# Substitutions in a minibinder against a Bacillaceae DUF3846 protein

The target, a DUF3846 domain-containing protein from Bacillaceae: MTILHLSTKNKEFEEKQLDNFNIDAIQGMVNGSPEALYLPENIVLWKNPKAAVLNEEKTLVLRHEGEMSDYIHGEIVVTGTDGTKTTALNEEQKKQFKDQLEKVEVDGETLYAVNY

The starting minibinder, 82 residues long: MRKEYKKLVHKLFYIQRDAYHYVRKHIRNPKYKEKARKYFEEFDKVLKKLEKLAKKLNLDPGEILILASFQSNSKRYKKILQ

Structure prediction before any mutation:
Amino acid sequence: MTILHLSTKNKEFEEKQLDNFNIDAIQGMVNGSPEALYLPENIVLWKNPKAAVLNEEKTLVLRHEGEMSDYIHGEIVVTGTDGTKTTALNEEQKKQFKDQLEKVEVDGETLYAVNY
Amino acid sequence: MRKEYKKLVHKLFYIQRDAYHYVRKHIRNPKYKEKARKYFEEFDKVLKKLEKLAKKLNLDPGEILILASFQSNSKRYKKILQ
Repeated sequence: MTILHLSTKNKEFEEKQLDNFNIDAIQGMVNGSPEALYLPENIVLWKNPKAAVLNEEKTLVLRHEGEMSDYIHGEIVVTGTDGTKTTALNEEQKKQFKDQLEKVEVDGETLYAVNY
Repeated sequence: MRKEYKKLVHKLFYIQRDAYHYVRKHIRNPKYKEKARKYFEEFDKVLKKLEKLAKKLNLDPGEILILASFQSNSKRYKKILQ
């Protein structure tokens, strides 16, 4: 099952395969209890809401209505949804997600930005 | 029953997005918790309805994951309001 992963190491989205979509798998990838953020076009972004308190690096910028809203810290997993369940990303969802990505400069560092 | 379940999941996602945006925009206003409480209480009301339906359905692992994330968020919201 194909997902996208953004690591703190290189801060690029990479394709990875998961055997199944259970909480333990997502928890392991985001290094803690995950929070799901629903994005447009049936995409779900999974993150550890405690990553900032744990001093993990900024990895993603969130924008809402054209304004910077928040920084996500730490590891990120991107999956799909069919409205009620977590799914793999299909080719259309991967294209939609990647096409919306922007690069922004934050404190001398380049991060991706996504809209929510 | 599955149609109603889907509606409640969508509603929870949108409440969560609105609450997240409101909190981030207004976190420096000491009164932000008043309106945030309304979002979190509505979230919890809808979540309780979803949980009742979930007991009547055979949820697959992907559905259980989404439900578990909402339950975790509800606990986090209650902690913020303390």

The binder meets the site with two helices. Helix 1 runs from the target's G83 and T84 loop, past Y38, to L62, H64, D70 and Y116. Helix 3 covers target I23, I26 and W46, with K85 and T86 at one end and E35 and P49 at the other.

All structures here are computed, and each effect on binding is a judgment from a model's assessment of the predicted interface, not a measurement. Each mutant is made from the running best and compared with it.

## The target's D70 and W46 surfaces

R to M at position 17, in helix 1, lowers predicted affinity. Binder R17 rests against target Y116, whereas the methionine mutant has no reliable pose. A long, charged side chain may suit this spot beside the target's C terminus, but there are no new contacts to check that against. The starting design stays.

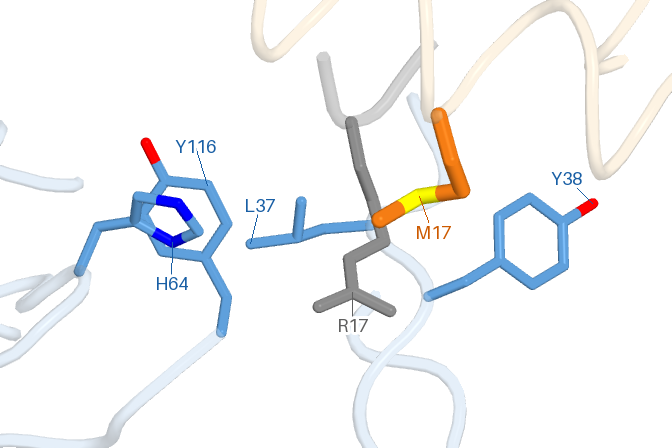
R to M at position 17, with the old side chain gray, the new one orange, and target L37, Y38, H64 and Y116 blue. Dashes in these pictures mark polar contacts in a single prediction; a bond that most other predictions lack is treated as absent in the text.

With R to N at position 24 and A to S at position 68, computed binding goes up. In helix 1, N24 trades the arginine's salt bridge to target D70 for a hydrogen bond to target S69, while still touching D70. In helix 3, S68 grazes target I23, where alanine had no lasting contact. Either substitution could be responsible, and both enter the running best.

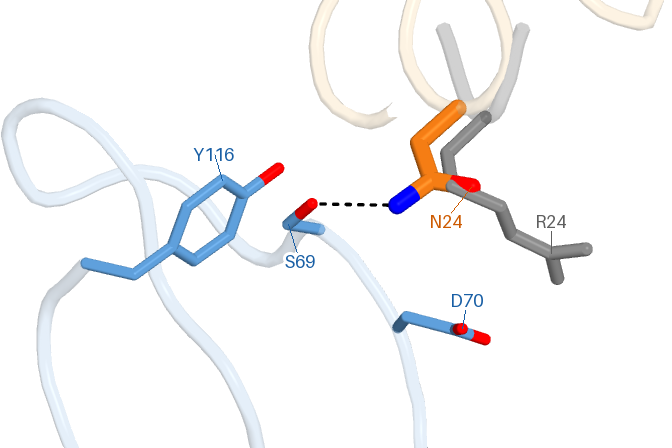
R to N at position 24, beside target S69, D70 and Y116.

L to R at position 65 sends computed binding sharply down. The leucine, in helix 3, nestles among target I23, I26, W46 and T86, and the arginine mutant cannot be placed with confidence. Burying a charge in this largely hydrophobic patch is the likely cost, and L65 stays.

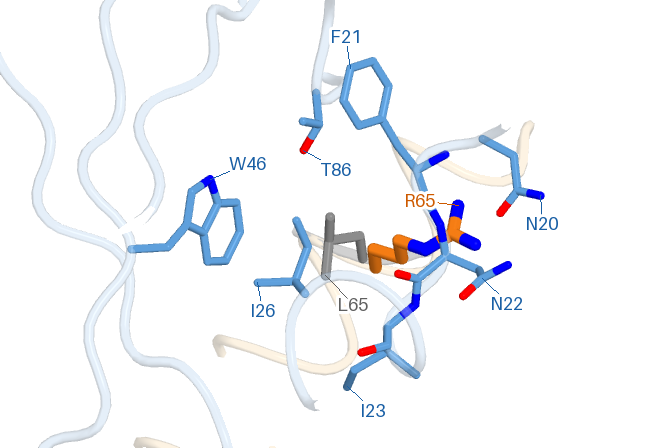
L to R at position 65, laid onto the earlier design's pose among target F21, I23, I26, W46 and T86.

## Target E35, Y38 and the K85 loop

N to A at position 73 gives much higher predicted affinity. The asparagine, in helix 3, lies against target E35. With alanine, the backbone hydrogen-bonds to E35 and neighboring binder S72 does so too, although binder Q16 loses its bond to the target's A36 backbone. The smaller side chain seems to let the helix settle against the glutamate. A73 is carried forward.

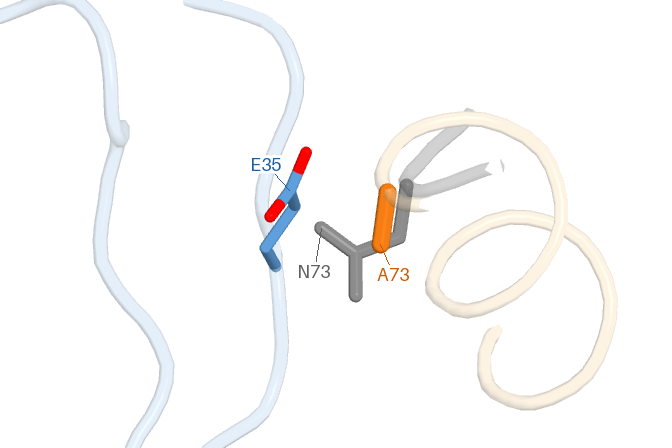
N to A at position 73, next to target E35.

Pairing G to D at position 62 with E to D at position 63 brings computed binding down. Binder G62, near the start of helix 3, makes backbone hydrogen bonds with target F21 and T86, which aspartate only brushes. D63 keeps the glutamate's contact with target K85, so the lost close approach of glycine is the likelier cause. Neither substitution is kept.

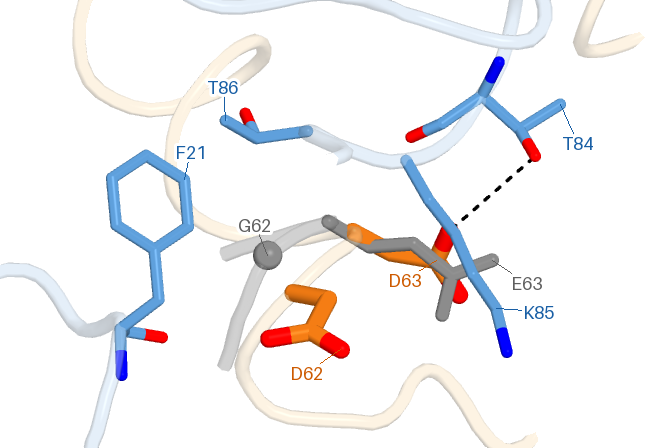
G to D at position 62 and E to D at position 63, with target F21, T84, K85 and T86.

Y to I at position 14, in helix 1, leaves predicted affinity about where it is. Both side chains lean on target Y38, suggesting that this contact does not require a ring. Some contacts of binder S72 and A73 with target E35 drop out at no apparent cost. The running best keeps Y14.

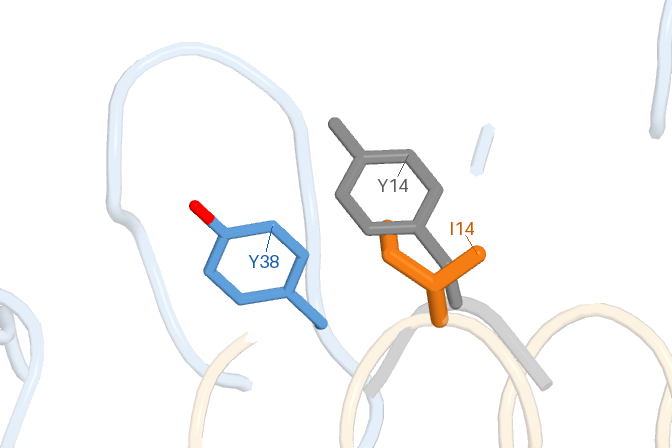
Y to I at position 14, against target Y38.

A mutant with P to L at position 61 and A to N at position 73 has far lower predicted affinity. Binder P61 sits against target N22, while leucine only skims target F21. N73 touches target E35 but lacks the alanine's backbone hydrogen bond. Since it reverses an earlier large gain, N73 could explain the drop alone, leaving the leucine's effect unknown. The pair is set aside.

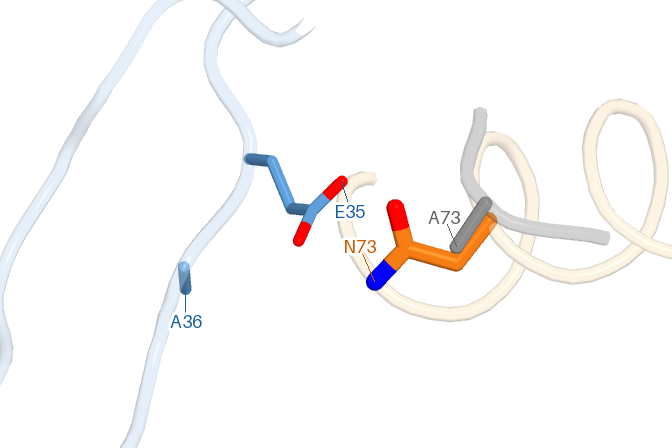
A to N at position 73, near target E35 and A36.

## Both helices, from target D70 to E35

Computed binding falls steeply with N to E at position 24 and I to A at position 66. In the running best, N24 hydrogen-bonds to target S69 beside D70, and I66 covers target W46 and K85. The mutant has no dependable pose. Repulsion from D70 and lost hydrophobic packing are both plausible, but cannot be separated. N24 and I66 remain.

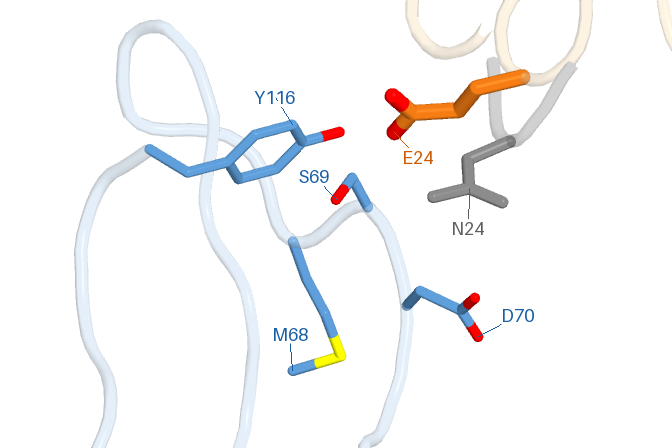
N to E at position 24, with target M68, S69, D70 and Y116.

Combining G to D at position 62 with A to N at position 73 makes predicted affinity much lower. D62 lies against target K85 in place of the glycine's backbone bonds to F21 and T86, and N73 has only glancing contact with target E35 and A36. Helix 3 appears to lose backbone anchoring at two separate points. The running best is unchanged.

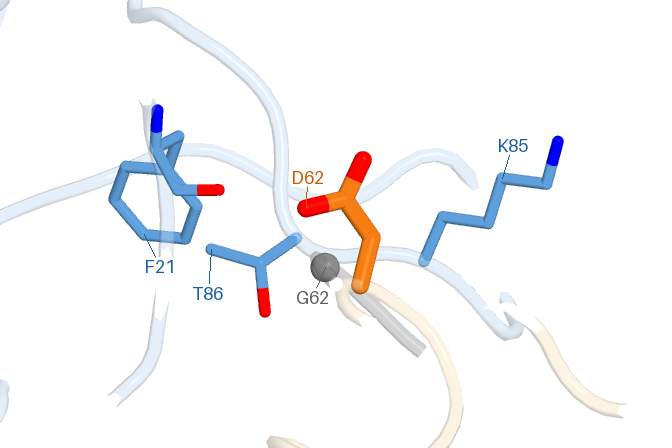
G to D at position 62, beside target F21, K85 and T86.

For S to A at position 72 with R to K at position 76, computed binding goes down. Alanine lacks the hydroxyl of S72, loses the hydrogen bond to target E35, and scarcely reaches target S33. Lysine preserves the salt bridge to E35 but gives up the arginine's packing against target P49. The salt bridge alone seems insufficient here, and both substitutions are dropped.

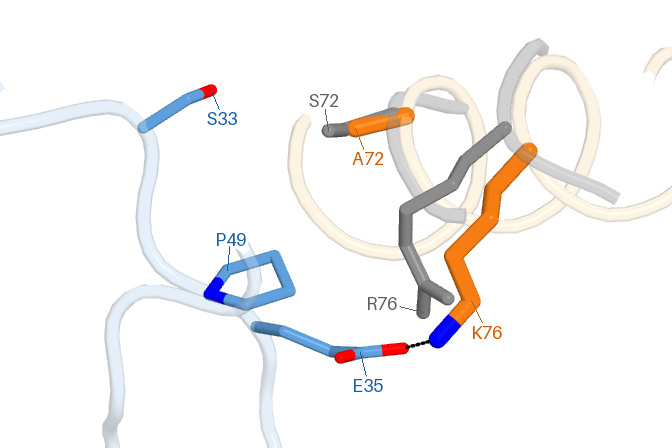
S to A at position 72 and R to K at position 76, with target S33, E35 and P49.

Y to W at position 20 together with R to Y at position 76 greatly lowers predicted affinity. Binder Y20 fits among target L37, L62 and Y116 and hydrogen-bonds to D70. Tryptophan leaves that pocket and bonds to target E35 instead. Y76 meets target P49 and K50 but cannot make the arginine's salt bridge with E35. Either loss may matter, and the mutant is not kept.

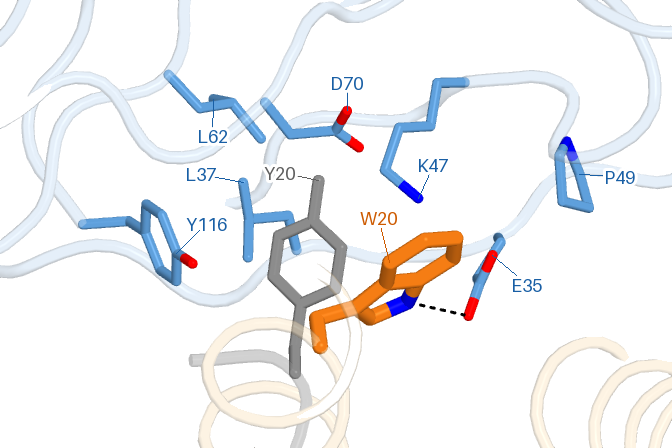
Y to W at position 20, with target E35, L37, L62, D70 and Y116.

With S to F at position 69 and A to R at position 73, computed binding drops a long way. Binder F69 spreads over target E35, A36 and W46 but loses the serine's hydrogen bond to the A36 backbone. R73 replaces a backbone bond to target E35 with a salt bridge. Despite these new contacts, the added bulk probably disturbs the seating of helix 3. The small residues stay.

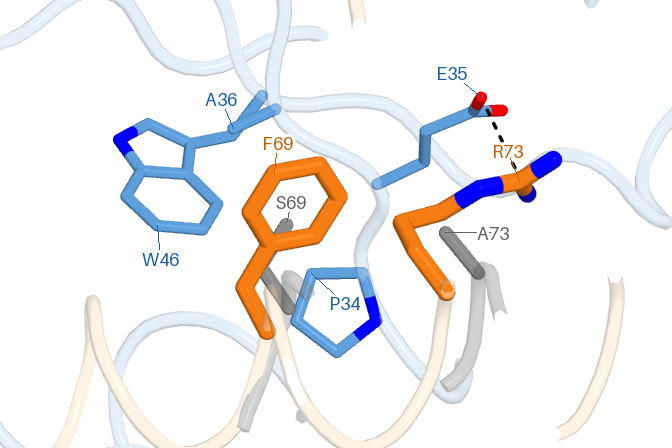
S to F at position 69 and A to R at position 73, facing target P34, E35, A36 and W46.

## Around target Y38, K85, P49 and N22

Predicted affinity is lower for Y to F at position 14 with E to K at position 63. F14 retains the tyrosine's contact with target Y38. K63 leaves target K85 and just grazes I23, and the salt bridge from binder D60 to K85 disappears. Repulsion between the lysines is a reasonable, though unisolated, explanation. Neither substitution goes forward.

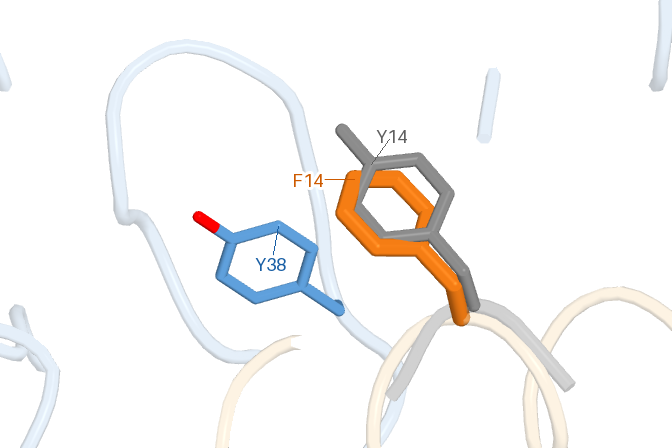
Y to F at position 14, against target Y38.

A to I at position 73 plus R to A at position 76 takes computed binding down. I73 touches target E35 without the backbone hydrogen bond, while A76 makes no lasting contact where arginine reached E35 and P49. Binder S72 also lets go of E35. The thinning of polar contacts around this glutamate may account for the decline, and the running best stands.

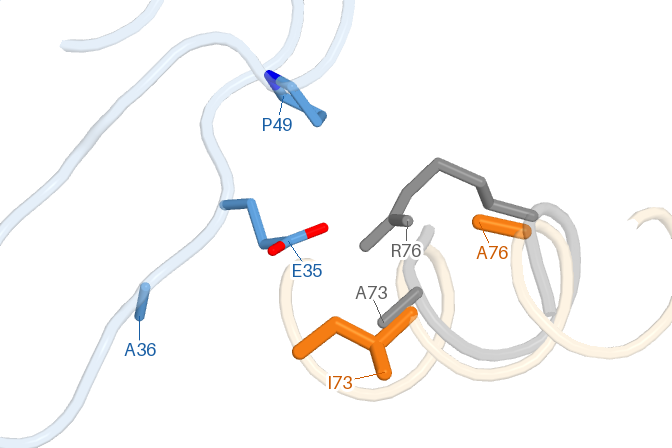
A to I at position 73 and R to A at position 76, with target E35, A36 and P49.

H to M at position 10 plus P to D at position 61 raises predicted affinity. In the running best, H10 has no stable contact, while methionine reaches target Y38 and G83. Nearby, binder V9, F13 and R17 gain contacts with target G83, A36 and L37, respectively. D61 sits against target N22 as proline does, though helix 3 loses some hydrogen bonds. Closer packing along helix 1 may be the benefit, but the substitutions are not tested apart. Both join the running best.

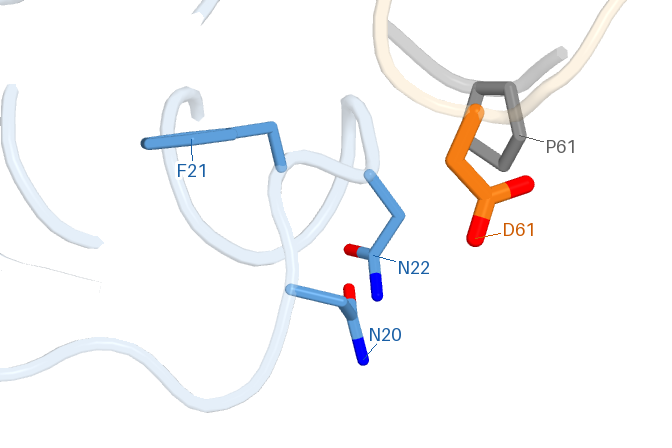
P to D at position 61, near target N20, F21 and N22.

E to Y at position 63 leaves computed binding essentially level. Tyrosine keeps the contact with target K85 and adds T84, while binder D60 loses its salt bridge to K85 and binder K6 its hydrogen bond to the target's D82 backbone. Gains and losses may cancel. E63 is retained.

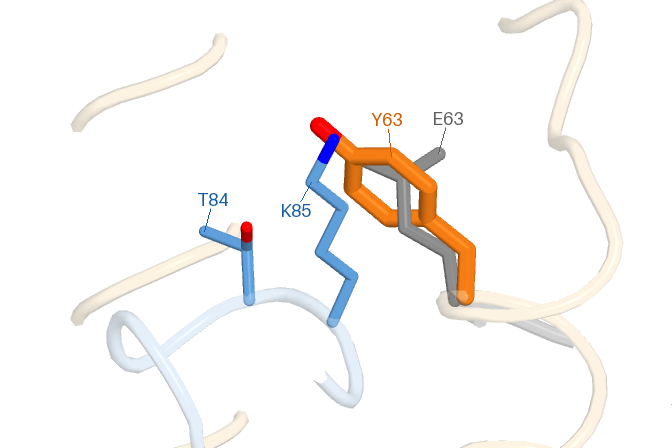
E to Y at position 63, beside target T84 and K85.

## The whole interface

The best design overall carries M10, N24, D61, S68 and A73, and its predicted affinity is far higher than that of the start, with a confidently modelled interface.

Its sequence: MRKEYKKLVMKLFYIQRDAYHYVNKHIRNPKYKEKARKYFEEFDKVLKKLEKLAKKLNLDDGEILILSSFQSASKRYKKILQ

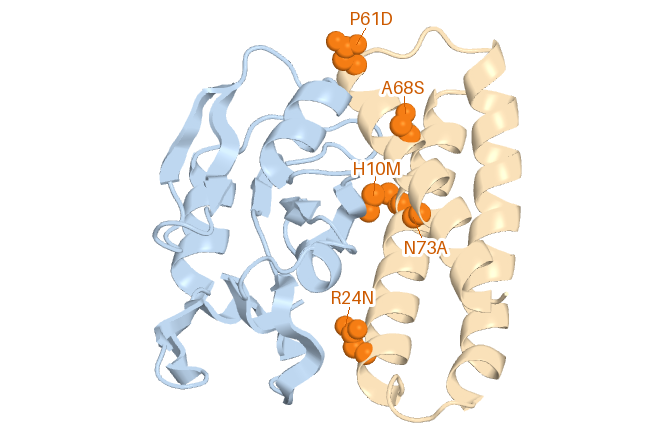
The final complex, with the target pale blue, the binder pale orange, and side chains that differ from the start as orange spheres.

On helix 3, the predictions favor hydrophobic side chains over the target's W46 patch: L65 most clearly, and probably I66. They also favor small residues where the helix runs close to the target. A73 has the firmest support, while the case for binder G62 and S69 rests on paired substitutions. Arginine appears to suit position 76, where it both pairs with target E35 and packs against P49.

On helix 1, the preferred designs keep R17 against target Y116 and Y20 in the pocket by L62 and D70. They place a neutral polar residue at position 24 and methionine at position 10, although neither is tested alone. Positions 14 and 63 look more forgiving, accepting isoleucine and tyrosine, respectively.

The predictions argue against a positive charge at position 65, methionine at 17 and asparagine at 73. More tentatively, they disfavor bulk at 69 and 73, aspartate at 62, tryptophan at 20, and like charges beside target D70 or K85.